Researcher: The target is a bacterial CENP-V/GFA domain-containing protein, with this sequence: MTAPGEKTGGCHCGAVRFTARDVPDTASICHCKMCRRWTGSALVGVSLPEGNVTWEGEAHIKTLQSTRWAERAWCQRCGSHLWFRVTLASAFSGEVEIPLGLFDEPDGFVVTSEIYIDKKPDAYAFDGADTRTQMTRAECVAKFSVLGEDEAE

The starting minibinder is: GRRRDEDEEDELYAFLARKYQKAKHFFKRNPERARRIKRRFRRAIKNNAENIAAAFEAVLQADDLTPEEKFLFAALLKRYYPDEFRELLRAFQ

Co-folded model of the target and the binder:
């Protein structure tokens, strides 16, 4: 039995488990190239403070510093992807993004955004698109580029 | 292979977009907390006029703010102190 607001999950083989508190009810979908190649499709992720997550089986966790500023992790026994997180100390660090499919009880999340939608393969689509914000690559670049964002919010 | 710069930039922009959308959803449900962050921003400026970038980095590293609140604080920094914001972002570029 878990405490109220507590959620649990883990990898396919069970060697890595987590317990998370104060888990938000939101998720996102990302179609950028790195998320596609990491997952084989899209990353459907839940983002929460890393201090709210306790991992067990850490000896089986492998990591890759995939960019200068972030790492991705997986279970070395079964390959299940475990997290994406910013490793560079900054205003943007302090959270982990956990694939939604790792949660033991994965229902109850609301997908609020679908990012890089123009990079999604045309073979599939996620239902409920009118209930979330979708952004193309160009929209993301325009909004968050340092050079392109001087007057935008 | 493909240039690393494009993949890293795409990952960063996609990440920021996800954080932005999460913050929008949070403040739609908690508008009073947005007002509190705006007051904290003004207070940080008043108290640290000679080293704005360092004061903002310390606030953004603080444990007493939710990730959404930190994102709003960073957005205010971008709007009113864009040079200091660019300095905080250079590690990702």
């Amino acid at each position: 039995m878990t405490a109220p607001g507590e959620k649990t999950g883990g990898c396919h083989c069970g060697a890595v488990r987590f317990t998370a508190r104060d888990v938000p009810d939101t998720a996102s979908i990302c179609h950028c190239k790195m998320c596609r190649r990491w997952t084989g499709s899209a990353l459907v992720g839940v983002s929460l403070p890393e201090g709210n997550v306790t991992w067990e089986g850490e000896a089986h966790i492998k990591t890759l510093q995939s960019t200068r500023w972030a790492e991705r992790a997986w279970c070395q026994r079964c390959g299940s992807h475990l997290w994406f997180r910013v490793t560079l100390a900054s205003a943007f660090s302090g959270e982990v993004e956990i694939p939604l499919g790792l949660f033991d009880e994965p229902d109850g999340f609301v997908v609020t955004s679908e990012i890089y939608i123009d990079k999604k393969p045309d073979a599939y689509a996620f239902d409920g698109a009118d209930t979330r914000t979708q952004m193309t690559r160009a929209e993301c670049v325009a909004k968050f580029s340092v050079l392109g964002e001087d007057e935008a919010e | 292979g493909r240039r690393r710069d494009e993949d890293e930039e795409d990952e960063l922009y996609a990440f920021l977009a996800r954080k932005y959308q999460k913050a929008k959803h949070f403040f739609k449900r908690n508008p009073e907390r947005a007002r509190r962050i705006k007051r904290r921003f003004r207070r940080a400026i008043k108290n640290n006029a000679e080293n704005i970038a360092a004061a903002f980095e310390a606030v953004l590293q603080a444990d007493d703010l939710t990730p959404e609140e930190k994102f709003l604080f960073a957005a205010l920094l971008k709007r009113y102190y864009p040079d200091e914001f660019r300095e905080l972002l250079r590690a990702f570029q």

Modeller: All the structures and outcomes here are computed predictions, and none has been verified by experiment.

Researcher: The first step is A91→V, in the binder's helix 5. Is it worth pursuing for binding?

Modeller: Not for binding, which is predicted to stay about the same. Valine keeps alanine's contact with target L88 but loses its backbone hydrogen bond to target R68, while binder L16 picks up target L147. The trade appears even, so alanine stays.

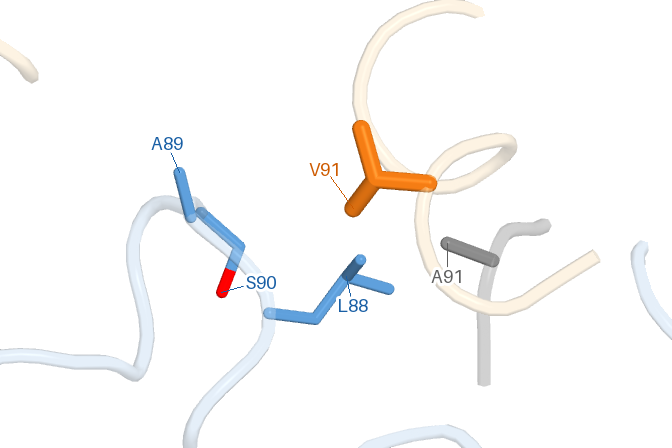
A91→V beside target L88, A89 and S90, with the old side chain gray, the new one orange and target residues blue. These views use one predicted model apiece and draw its polar contacts as dashes; the text counts only contacts that most of the models share.

Researcher: I'm worried Q61→R in helix 3 might wreck binding. Should I be?

Modeller: No, the prediction leaves binding much as it is. Glutamine only grazes target S90, and arginine only grazes target A89. The added charge finds no partner, and the mutation is not kept.

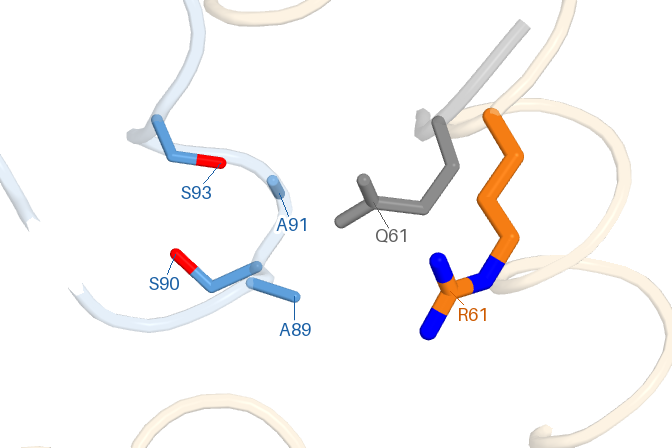
Q61→R with target A89, S90, A91 and S93.

Researcher: What consequence does P67→S in helix 4 have?

Modeller: Predicted binding becomes stronger. Proline rests against target P49 and E95. Serine gives up P49 but stays against E95 and hydrogen-bonds to it, which proline cannot do because it has no donor. Further along the helix, binder K70 meets target A91 and binder A74 meets target F92. A small polar residue probably suits this acidic neighbour and lets the helix settle closer. With S67, this becomes the best design so far.

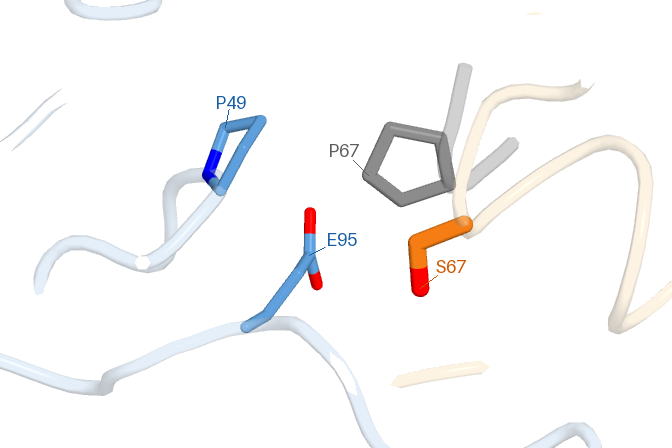
P67→S with target P49 and E95.

Researcher: Is E8→A, in helix 1, worth adding to that design?

Modeller: Not for binding; the model shows no real change. Alanine touches target T67 just as glutamate does, which suggests the acid group contributes little. A few contacts shift elsewhere, with no net benefit, and E8 stays.

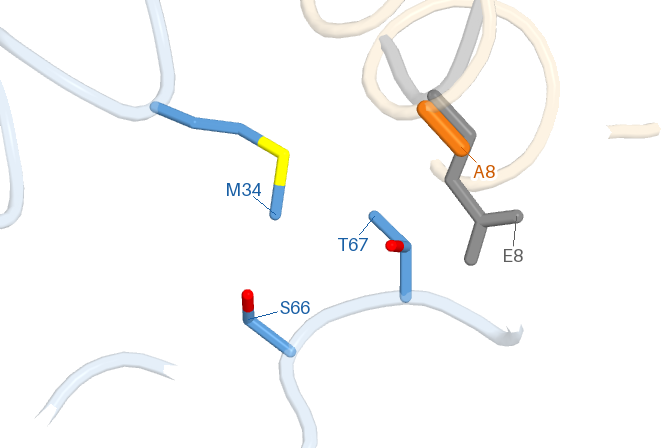
E8→A with target M34, S66 and T67.

Researcher: Should I worry about E11→W, a turn further along?

Modeller: Yes, binding is predicted to worsen. Glutamate lies against target M34, W69 and F84 and forms a salt bridge with target R72. Tryptophan keeps M34 and W69 and reaches target C32 and A70, but loses F84 and the salt bridge. Binder F15 also comes away from target W69 and F84, and binder R18 fits less snugly against target E97. The bulky ring probably costs both a charge pair and the fit of its neighbours, so E11 stays.

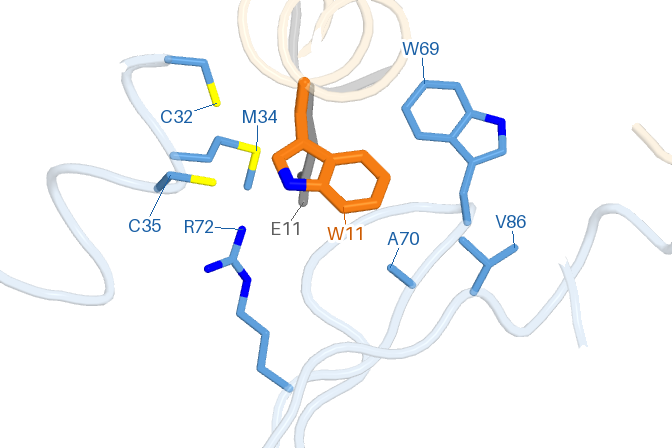
E11→W among target C32, M34, W69, A70 and R72.

Researcher: What does R86→K in helix 5 do to binding?

Modeller: Essentially nothing, by prediction. Arginine leans on target V146, whereas lysine has no lasting contact with the target. Binder K78 reaches V146 instead, and binder Y13 and A17 lose contact with target C140 and M135, respectively. The arginine contact seems dispensable, but with no gain R86 remains.

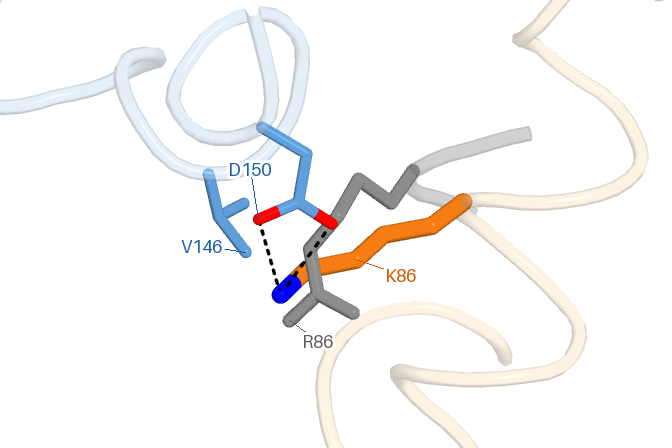
R86→K with target V146 and D150.

Researcher: Is L60→M, in helix 3, worth pursuing?

Modeller: Not for binding, which is expected to be unchanged. Both side chains sit against target S90 and A91, so the more flexible methionine seems to do the same hydrophobic job. Small gains and losses elsewhere appear to cancel, and leucine stays.

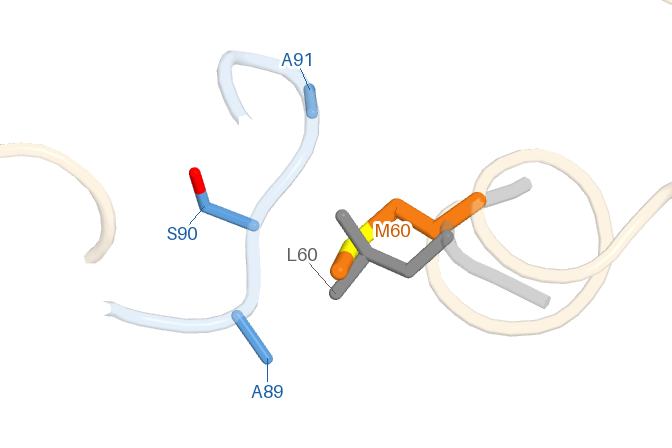
L60→M with target A89, S90 and A91.

Researcher: Could Q93→L, at the binder's C-terminus, damage binding?

Modeller: No, it seems to leave predicted binding alone. Either residue hydrogen-bonds to target R68 through its backbone, which probably explains why a polar and a greasy side chain fare alike. Q93 is retained.

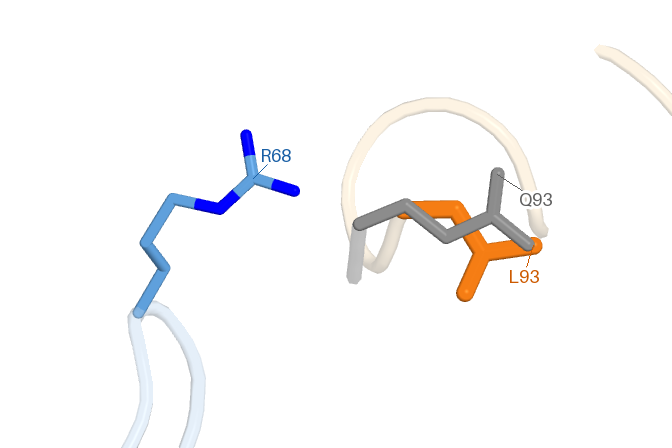
Q93→L with target R68.

Researcher: What is the consequence of F71→M in helix 4?

Modeller: Binding becomes stronger in the prediction. Phenylalanine touches target F92, while methionine touches both that ring and target F144. Binder K78 also comes against F144, and binder K22 gains a hydrogen bond to the backbone of target S47, though binder A17 loses target M135. A flexible, unbranched side chain may fit between the target's aromatic rings more easily than a rigid ring does. M71 joins S67 in the best design so far.

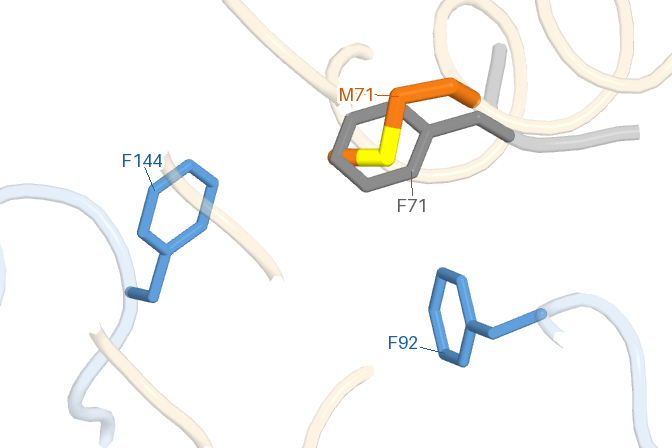
F71→M with target F92 and F144.

Researcher: Is Q61→R worth pursuing on this new background?

Modeller: Not for binding; the computed result is again about level. Neither glutamine nor arginine holds a contact with the target here, so the position seems to lie outside the working interface. Q61 stays.

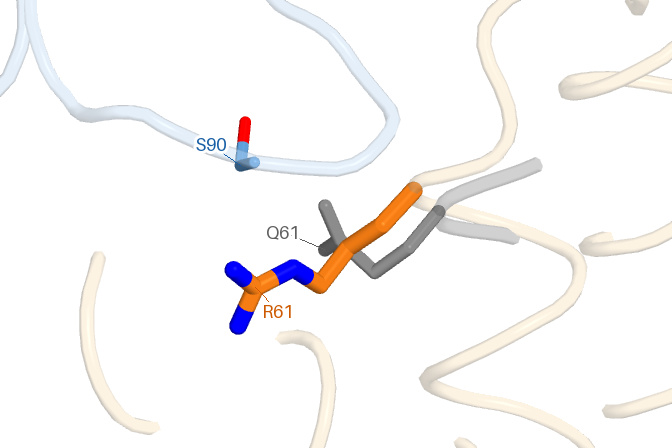
Q61→R near target S90.

Researcher: I'm worried about reversing a charge with E6→R in helix 1. Should I be?

Modeller: No, predicted binding hardly moves. Glutamate forms a salt bridge with target R137, and arginine gives that up without finding another partner. Salt bridges at the rim of an interface often add little, because water competes for the charges, and that may apply here. The mutation is not carried forward.

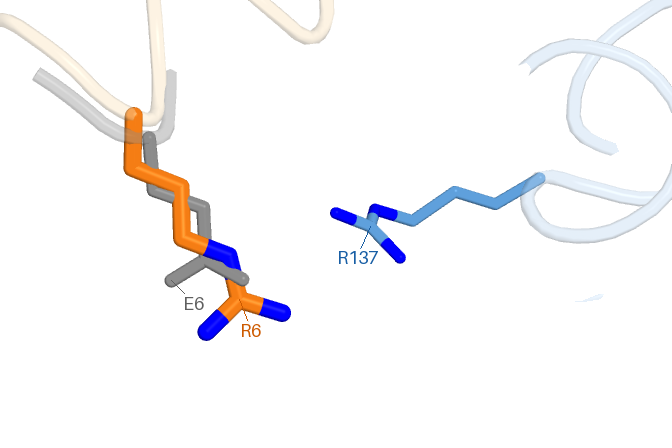
E6→R with target R137.

Researcher: How does F85→W in helix 5 affect binding?

Modeller: It is predicted to make little difference. Phenylalanine contacts target F144. Tryptophan keeps that contact, adds target F92 and hydrogen-bonds to the backbone of F144, while binder R79 pairs with target E153. However, binder M71 loses its hold on F144. The larger ring may simply take over an interaction that methionine already supplies, so F85 stays.

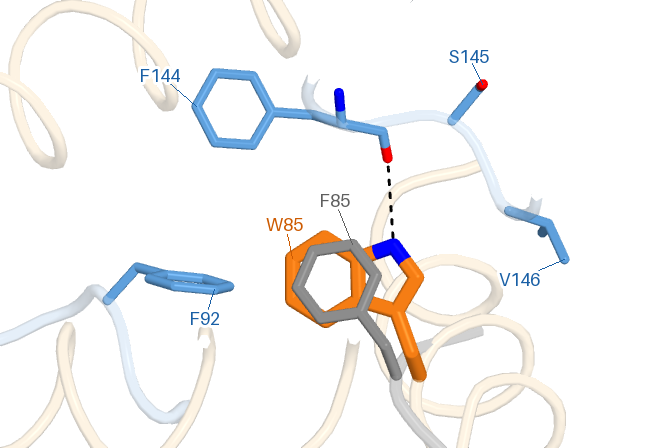
F85→W with target F92, F144, S145 and V146.

Researcher: Is F92→N, in the binder's helix 5, worth pursuing?

Modeller: No, it is predicted to bind far worse. The binder's phenylalanine nestles among target W69, L88, S90 and the target's own F92. Asparagine loses all of these and merely brushes target A89. The losses spread too: binder D7 loosens against target K33, binder Y13 leaves target C140 and binder L60 leaves target A91. New contacts from binder E11, L16 and A17 do not compensate. The ring probably anchors this end of the binder in a hydrophobic patch that a small polar amide cannot fill. Phenylalanine stays.

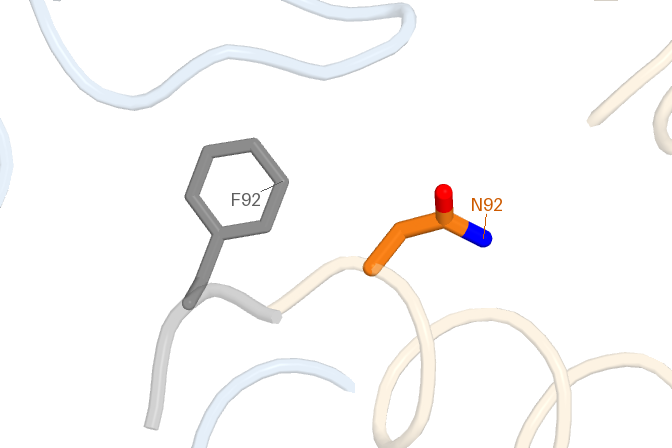
F92→N with the old binder overlaid on the new pose, and no target residue near enough to draw.

Researcher: Should I worry about A91→Q, right next to it in the binder?

Modeller: No, modelled binding is about the same. In the best design so far, alanine only skims target L88. Glutamine hydrogen-bonds to target R68, but through its backbone, so the longer side chain seems to offer little of its own. Binder D7 also gains target M34. A91 is kept.

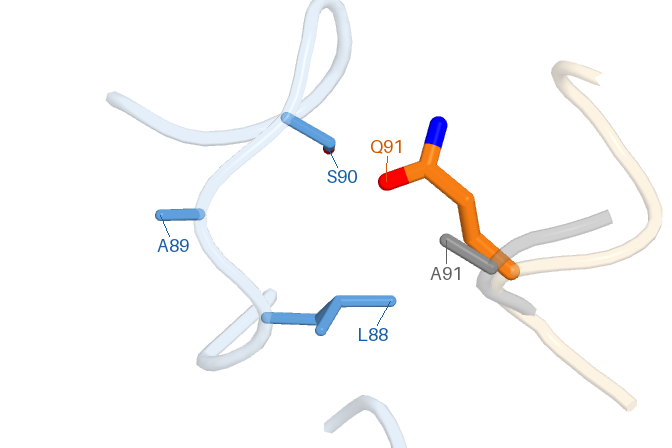
A91→Q with target L88, A89 and S90.

Researcher: What consequence does D10→A in helix 1 have?

Modeller: None to speak of in the prediction. Aspartate lies against target Y116 and R137, hydrogen-bonds to Y116 through both side chain and backbone, and forms a salt bridge with R137. Alanine keeps only the backbone bond and the contact with Y116. Those may be the parts that matter, since, as with binder E6, losing a charge pair with R137 is tolerated. D10 remains.

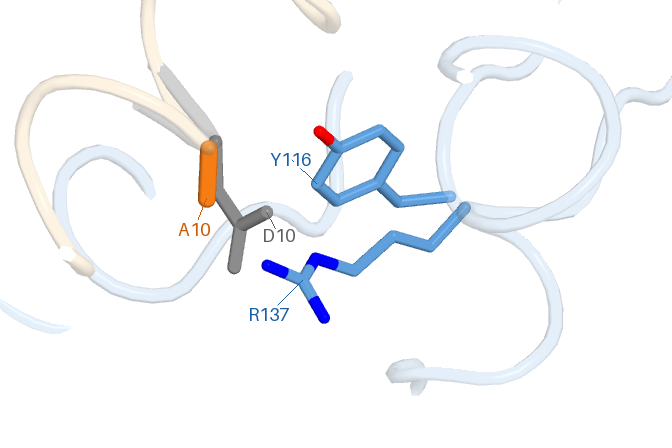
D10→A with target Y116 and R137.

Researcher: Is R86→L in helix 5 worth pursuing?

Modeller: Not for binding, which is predicted to hold level. Like lysine, leucine loses arginine's contact with target V146 and makes no stable replacement. Neither the charge nor that contact appears important, and R86 stays.

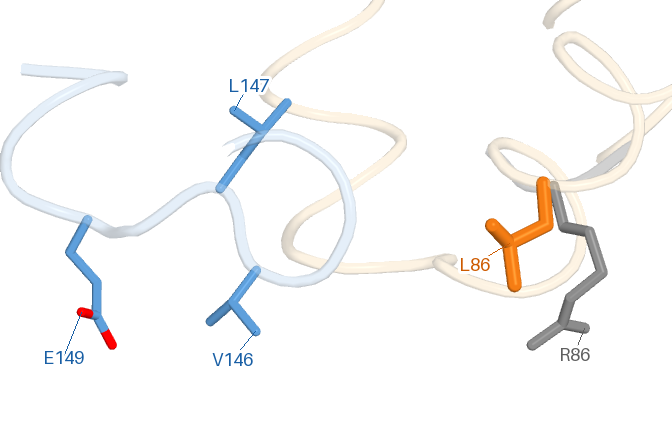
R86→L with target V146, L147 and E149.

Researcher: Might A91→I in the binder hurt binding?

Modeller: No, it is expected to leave binding alone. Isoleucine turns alanine's glancing touch on target L88 into a firmer contact, and binder F92 gains a backbone hydrogen bond to target R68. The contacts don't explain why this brings no benefit, but valine and glutamine are neutral here too. Alanine stays.

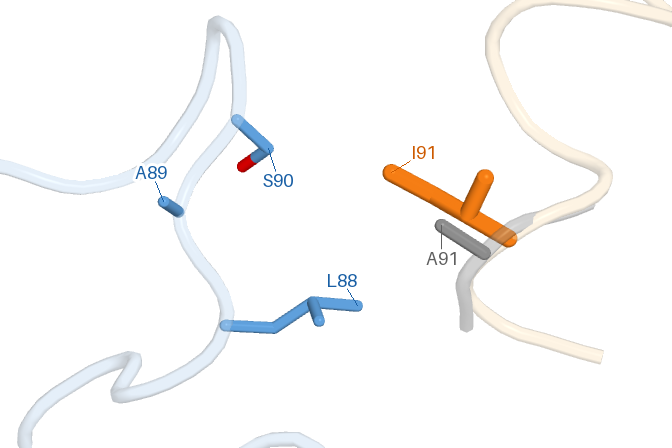
A91→I with target L88, A89 and S90.

Researcher: Which design is best overall?

Modeller: The one carrying P67→S and F71→M. It is predicted to bind better than the starting design, and its interface is modelled with confidence. Its sequence is: GRRRDEDEEDELYAFLARKYQKAKHFFKRNPERARRIKRRFRRAIKNNAENIAAAFEAVLQADDLTSEEKMLFAALLKRYYPDEFRELLRAFQ

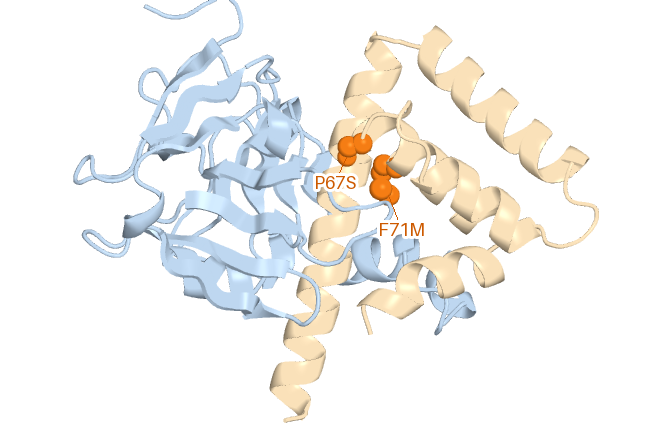
The final complex, with the target pale blue, the binder pale orange and the side chains that differ from the start as orange spheres.

Researcher: So what does this target want from a binder?

Modeller: The predictions favor hydrophobic cover for the target's W69, F92 and F144, with well-placed polar partners alongside. The clearest anchor is the aromatic ring at binder position 92. At binder 71, flexible methionine is preferred to phenylalanine for spanning target F92 and F144. At binder 67, serine is preferred to proline and donates a hydrogen bond to target E95. At binder 11, glutamate fits beside target W69 and pairs with target R72.

Helix 1 supplies most of the remaining modelled interface. Binder Y13, F15, L16 and Y20 lie against the target's aromatic residues, A14 and A17 fit close to its surface, and R18, K19 and K22 pair with target E97 or E95. No step mutates these, so their roles are inferred from contacts alone.

The predictions argue against a small polar residue at binder 92 and a bulky ring at binder 11. Binder positions 6, 8, 10, 60, 61, 85, 86, 91 and 93 each tolerate the single mutations tried, but none of those improves predicted binding, even when it adds contacts.